Fitting an antibody to a streptococcal phosphatase

A surface that mixes charges, amides and hydrophobic side chains poses a chemical problem: a binder must cover the nonpolar groups without stranding polar ones away from water. Here an antibody Fv faced such a site on the phosphorylated carbohydrates phosphatase of Streptococcus. All structures and binding effects were computed, and experiments might show otherwise.

Target sequence: MDTYDLPWNFDQTLEKVYELEARILARGVNLKKGAKNLLAFLEREGISIALATSSVESRARMILDSNGILSLFDHLVFAKDVKRSKPYPDIFLKACRDLNVLPENCLVLEDSEAGIEAAYRAGIPVICIPDLKIPAQSFLNKTEQVFQDLDAVRDYLECKKENQ

Starting antibody: VH: EVQLQQSGAEIVRSGASVKLSCAASGFTLANFYVHWVKQRPEQGLEWIGWIFPRSGVAAYAPKFQGKATMTADTSSNTAYLQLSRLTSEDTAVYFCNGYRYVPSGDLIDYWGQGTTLTVSS VL: DVLMTQTPLSLPVSLGDQASISCRSSQSLLLIDGDNWLEWYLQKPGQSPKLLIYKASNRFSGVPDRFSGSGSGTDFTLKISRVEAEDLGVYYCFQTFQSPLTFGGGTKLEIK

Predicted complex (target, then binder):
């Protein structure tokens, strides 16, 4: 049987270190739907979480702290911490180095074309959760999955856990 | 064997709605973009949109916004195209296409056989 | 929207001839990764489209090596080095650079 399922097996999502763009978690100062539920799930599963965001450090910290989620992150990387911004892979690769993990053992959650490209160039699998607009097809073609919101991501991960 | 099997030909009255199906066998549809493509008699190909069945995320060409509704049922491995308020302009062959780039950078591309829709007055 | 313009609309050939089909996009399809998000399809009468070329120059699995794609940015070419009877039909370029995704108008390859 010659099935053309994906040759890359995405079965180990619960064993990866997650690298998150801050924009997928919050709009302005308020969290997006499903942000706390997803982060709580990842914490319960013992999954390490890093922030790798284009956002200004002081604002990102303030938003995460005021929403009670800053302490859930094991590491924070900001645009100022790297020489080249997204779409260059620098920010995601720095997060990998700081956590001493290989890029293939990480998973990026992103909403933007530049972020998708950065993860792709870093050799890190990426899931897209579009915000106000869906990224261009050429970028979506580089992602593993696309989900409408963070609750959908959590549901997908719970389904994979239950089938283990 | 990999196959996208589309539903049979339809003759439908003007003003009605129709729901066309595209059933995958030999592969998991949830991991593919499903594109829908329209071809009027003796005319070119028009892209309607795509849906990603695992999540239901979809994109539509502006011409088909409000005309077409794409859905999918991952448990039955089937995608659907609903067309509403049918007119003679909707008389066409409709193709489904399973479309996915794998991590190697290669493209996987499967086409259904097409469904002929005839809208009668 | 990205407008895709194919020329010629009709291309009469004799079997064994070289054929060349042009596709021009209203904006660049070249992504910063170096890939051009342009595909070529062949549709034979009564059949669904079949993929020939992806990313402008990569032959799809099972496609004969007489088919080749070239070009970058806004100008793309599909060449058939020795036309065979099975190559007759309508050729479409298709951009997957951004939504809405768009086909060219088609080029009919037919016997002279």

Numbering is sequential along each chain, with antibody residues marked VH or VL. Each design was built on the running best, initially the starting antibody.

The first design combined VH Tyr33 to His with VL Thr96 to His. The tyrosine had rested on target Val146, and the threonine shared a backbone hydrogen bond with target Ser138. Where these substitutions were made, predicted affinity fell steeply. No reliable complex emerged to show which was responsible.

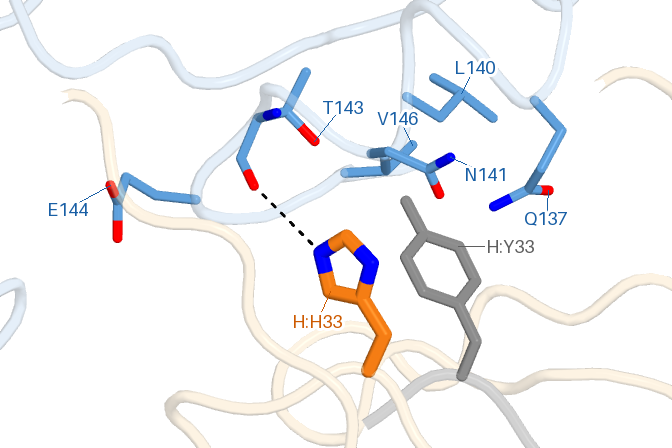
VH Tyr33 to His, with the old side chain gray, the new one orange and target residues, including Gln137, Leu140 and Val146, blue. These views use one predicted model apiece and draw its polar contacts as dashes; the text goes by what most predictions agree on, which may be fewer bonds.

Next came VH Phe52 to Trp and VL Phe97 to Ile. The former position had contacted target Gln145 and Val146, while the latter's backbone bonded to target Ser138. The pair was a large predicted loss for binding. The antibody's placement was uncertain, leaving the cause unresolved.

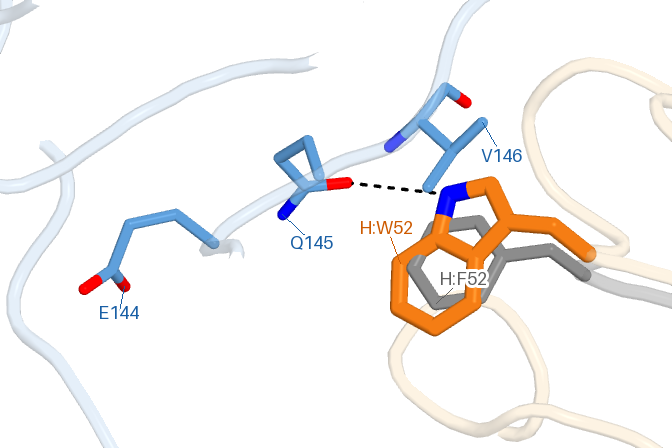
VH Phe52 to Trp beside target Glu144, Gln145 and Val146.

VH Tyr33 to His, at the target Val146 contact, returned with VH Ser55 to Asn. The serine had hydrogen-bonded to target Val146 and Gln148 and touched Phe147. Much weaker binding was computed, with no dependable geometry. The recurring histidine was a suspect, but was never tested alone.

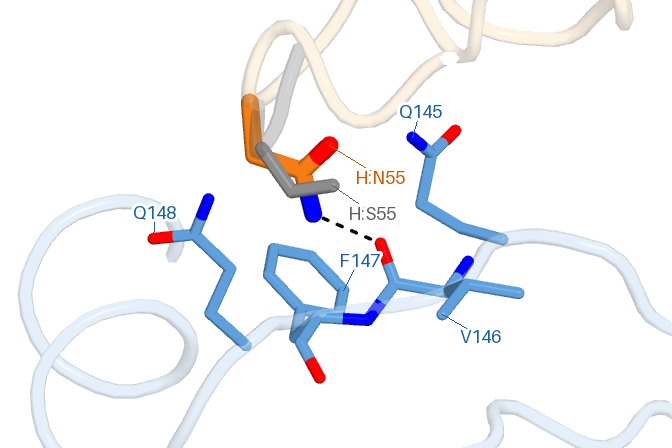
VH Ser55 to Asn along target Gln145 through Gln148.

VH Phe52 to Met and VL Ile32 to Arg replaced a ring against target Gln145 and Val146 and a branched chain against target Pro87 and Glu117. With both made, modelled affinity dropped sharply. Without a credible arrangement, the lost ring and added charge could not be judged separately.

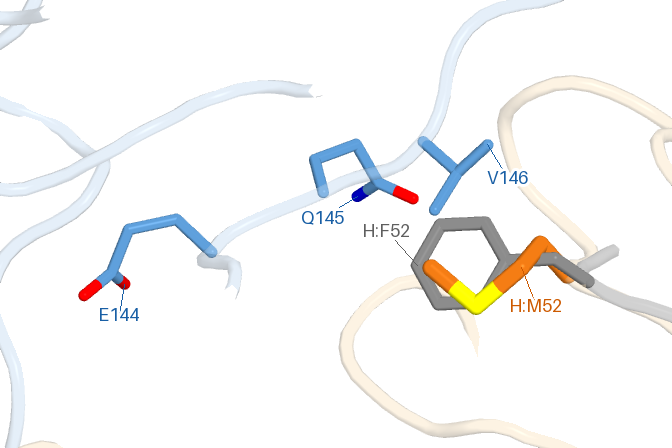
VH Phe52 to Met beside target Glu144, Gln145 and Val146.

VH Gly26 to Gln altered a residue that only grazed target Thr3 and Tyr4. It was a large predicted loss, and the binding mode became unclear. Such faint contacts hardly explained this; perhaps the loop needed a backbone conformation that glycine adopts most easily.

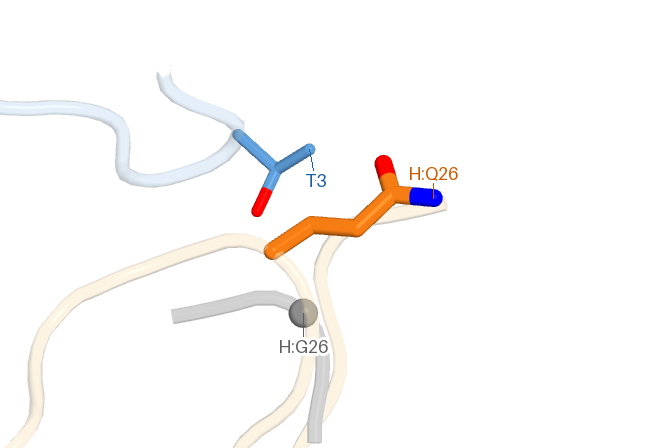
VH Gly26 to Gln near target Thr3.

VH Tyr110 to Leu accompanied VL Asp33 to Leu. The tyrosine had no persistent partner, whereas the aspartate formed a salt bridge with target Lys142, close to the like charge of target Glu117. The calculation gave far weaker binding and no trustworthy complex. Removing the salt bridge may have contributed.

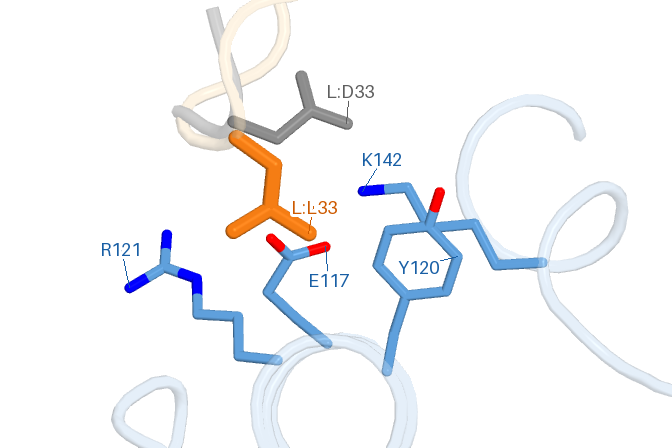
VL Asp33 to Leu, overlaid on the earlier pose, near target Glu117 and Lys142.

VH Val102 to Phe was paired with VL Ser99 to Asn. The valine had touched target Pro7, and the serine made no lasting contact. With these substitutions, predicted affinity climbed, and the design became the running best. The phenylalanine lay against target Trp8, while the asparagine hydrogen-bonded to the backbone of target Ile134 and touched Ala136. Greater reach at either position could have helped.

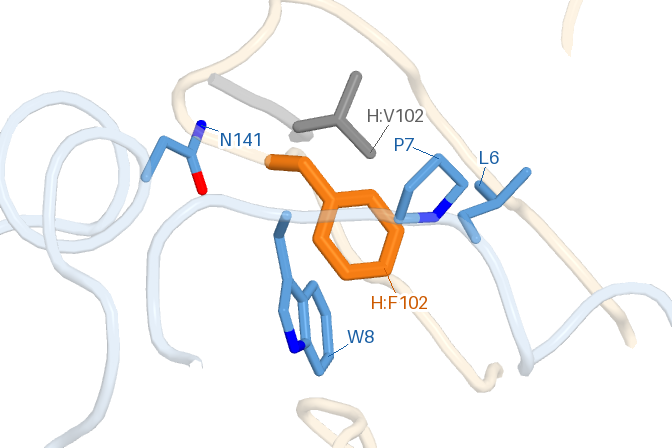
VH Val102 to Phe near target Leu6, Pro7 and Trp8.

VH Arg100 to Leu and VH Tyr110 to Thr followed. Only the arginine had a steady contact, a hydrogen bond to the backbone of target Glu144. The pair was a predicted loss for binding. The leucine met target Trp8, which VH Phe102 no longer touched. Nonpolar packing apparently did not repay the lost hydrogen bond, though the threonine could also have mattered.

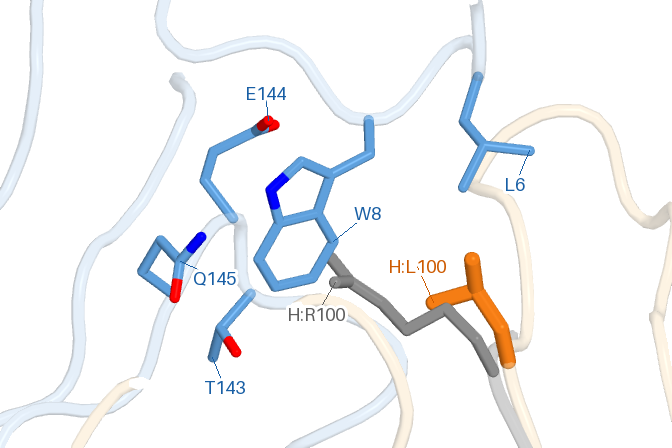
VH Arg100 to Leu near target Trp8 and Glu144.

VL Trp37 to Pro and VL Asn99 to Val replaced the ring against target Ser138 and Asn141 and the amide bonded to target Ile134. Computed binding was much weaker, with no settled orientation. Proline lacks the broad indole surface and valine cannot form a side-chain hydrogen bond, so either was a plausible cause.

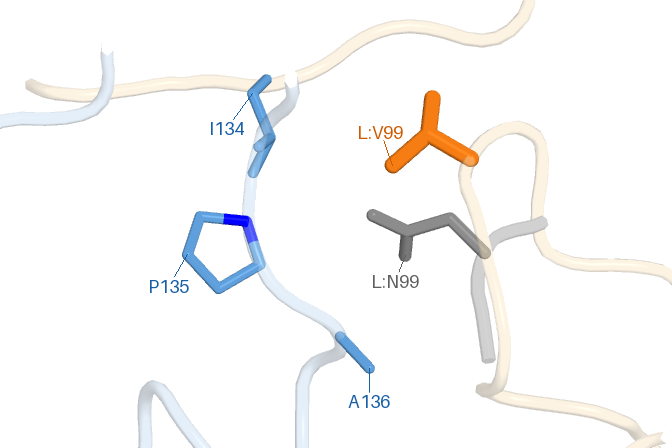
VL Asn99 to Val beside target Ile134, Pro135 and Ala136.

VH Tyr33 to Phe removed the hydroxyl from a side chain contacting target Gln137, Leu140 and Val146. Where this substitution was made, expected affinity slipped. The ring kept the first two contacts but lost the third. The hydroxyl probably supplied useful reach or polarity, although no specific hydrogen bond was identified.

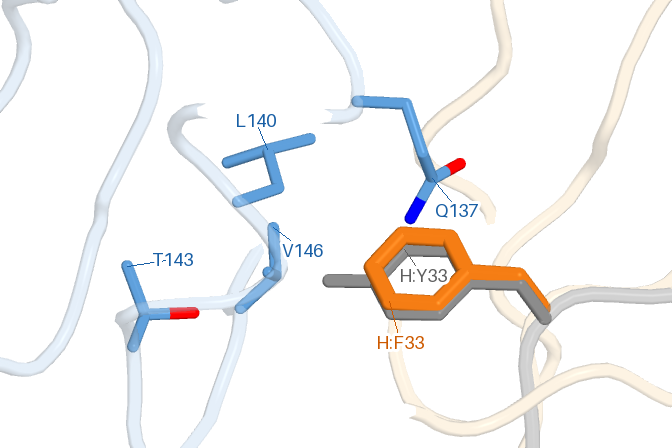
VH Tyr33 to Phe among target Gln137, Leu140 and Val146.

VL Phe97 to Thr changed a residue that bonded to target Ser138 through its backbone. This was a large predicted gain for binding and was carried forward. The threonine only brushed target Glu113, Ala136, Ser138 and Phe139. Elsewhere, VH His35 reached target Gln137, and VH Tyr99 and VH Asn31 hydrogen-bonded to target Asn141 and Asp2, respectively, although VH Phe102 left target Trp8. Removing the bulky ring may have let the antibody seat better.

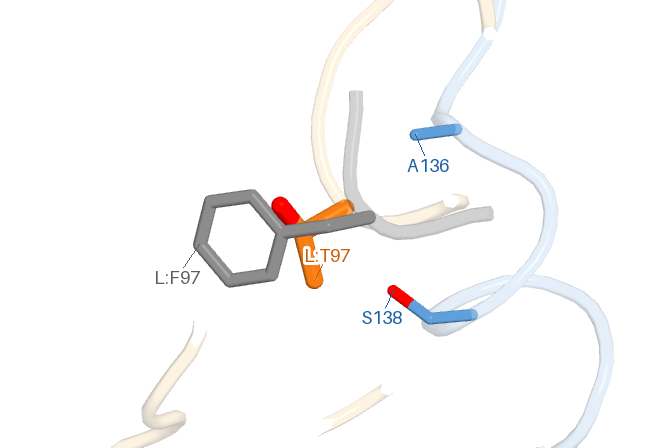
VL Phe97 to Thr near target Ala136 and Ser138.

VH Arg54 to Phe came with VL Ile32 to Pro. The arginine had hydrogen-bonded to target Gln145, and the isoleucine by now touched target Tyr88, Glu117 and Arg121. Tighter binding was computed, making this the running best. The phenylalanine covered target Gln145, Phe147 and Tyr156, and the proline met target Pro87 and Glu117. Aromatic packing, a stiffer loop, or both could account for the gain.

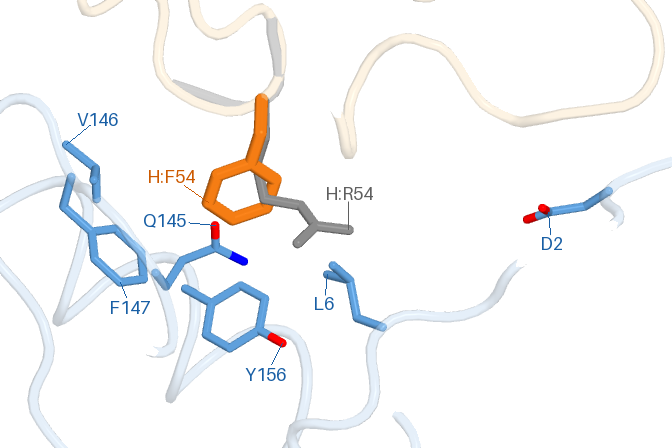
VH Arg54 to Phe near target Gln145, Phe147 and Tyr156.

Another design joined VH Phe102 to Glu with VL Asp33 to Leu. The ring had skimmed target Leu6 and Asn141, while the aspartate contacted target Glu117 and Arg121 and paired with Lys142. With both replaced, predicted affinity declined. The glutamate found no stable partner, and the leucine lay against target Tyr120 and Arg121. The missing salt bridge was again a possible cause, but VH Arg100 and VH Pro103 also lost contacts.

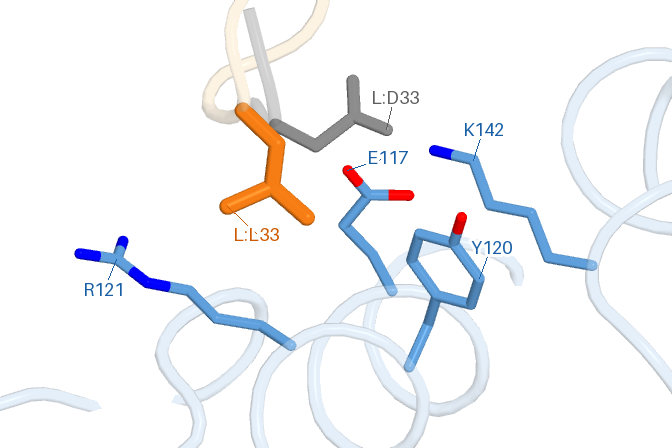
VL Asp33 to Leu among target Glu117, Tyr120, Arg121 and Lys142.

VH Tyr33 to Pro and VH Tyr101 to Asp replaced one ring against target Gln137 and Leu140 and another against target Asn141. Together they were a severe predicted loss. The complex could not be modelled with confidence, so lost aromatic packing remained only a likely explanation.

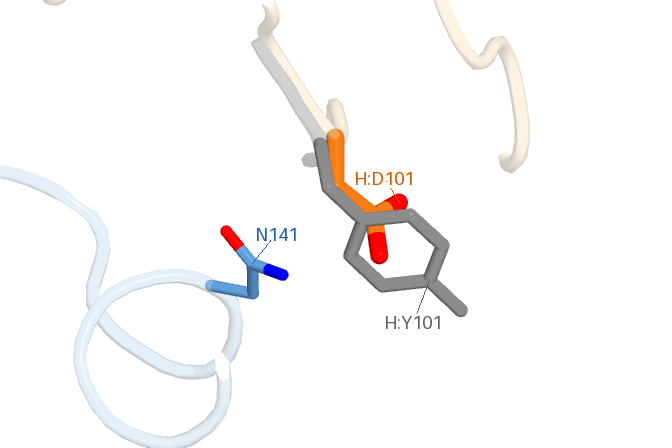
VH Tyr101 to Asp, overlaid on the earlier pose, beside target Asn141.

VH Phe52 to Trp was then combined with VH Ser55 to Ala. The ring had contacted target Gln145 and Val146, and the serine bonded to that valine's backbone and touched target Phe147. Computed binding was essentially unaltered, and the running best stood. The tryptophan hydrogen-bonded to target Gln145 and the Val146 backbone, perhaps replacing the serine's bond, while the alanine touched target Phe147 and Gln148. Tryptophan's earlier result may therefore have reflected its partner substitution or background.

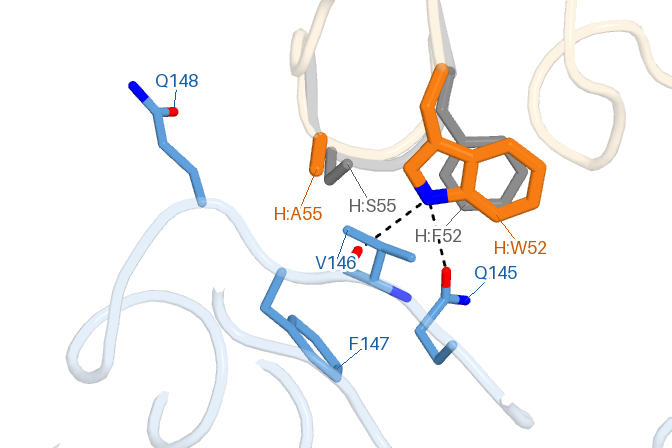
VH Phe52 to Trp and VH Ser55 to Ala along target Gln145 through Gln148.

VH Tyr110 to Asn changed a residue in glancing contact with target Tyr4. Where it was made, modelled affinity was about preserved, and the substitution was not kept. The asparagine had no consistent partner, suggesting that this position contributed little directly.

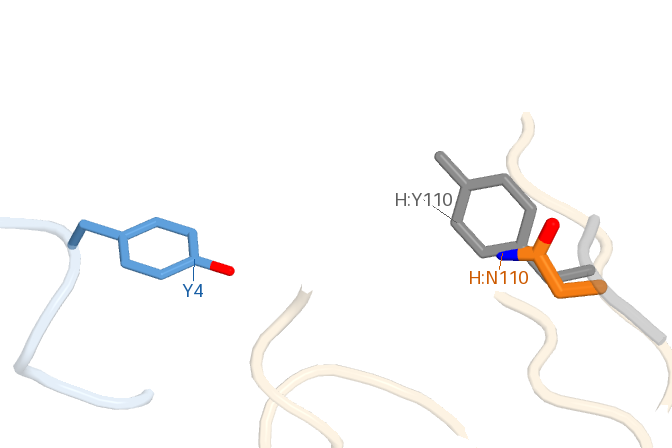
VH Tyr110 to Asn near target Tyr4.

The best design overall carried VH Arg54 to Phe, VH Val102 to Phe, VL Ile32 to Pro, VL Phe97 to Thr and VL Ser99 to Asn. It was predicted to bind far better than the start, through a confidently modelled interface.

Final antibody: VH: EVQLQQSGAEIVRSGASVKLSCAASGFTLANFYVHWVKQRPEQGLEWIGWIFPFSGVAAYAPKFQGKATMTADTSSNTAYLQLSRLTSEDTAVYFCNGYRYFPSGDLIDYWGQGTTLTVSS VL: DVLMTQTPLSLPVSLGDQASISCRSSQSLLLPDGDNWLEWYLQKPGQSPKLLIYKASNRFSGVPDRFSGSGSGTDFTLKISRVEAEDLGVYYCFQTTQNPLTFGGGTKLEIK

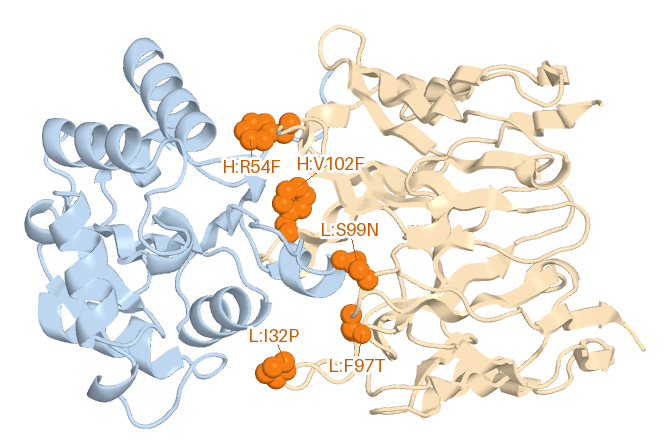
The final complex, with the target pale blue, the antibody pale orange and substituted side chains as orange spheres.

The predictions favored aromatic cover for target Gln137 through Asn141, supplied by VH Tyr33, Trp50, Tyr99 and Tyr101 and by VL Trp37. Along target Gln145 through Phe147, they favored rings at VH positions 52 and 54 and a hydrogen bond to the target Val146 backbone. The clearest single preference was for small, polar threonine over phenylalanine at VL position 97. Paired substitutions gave less direct support to VH Phe102, VL Pro32 and three polar links: VH Arg100 with target Glu144, VL Asp33 with target Lys142, and VL Asn99 with target Ile134. The predictions argued against trading those links for aliphatic side chains, enlarging VH Gly26, or replacing VH Tyr33, even with phenylalanine.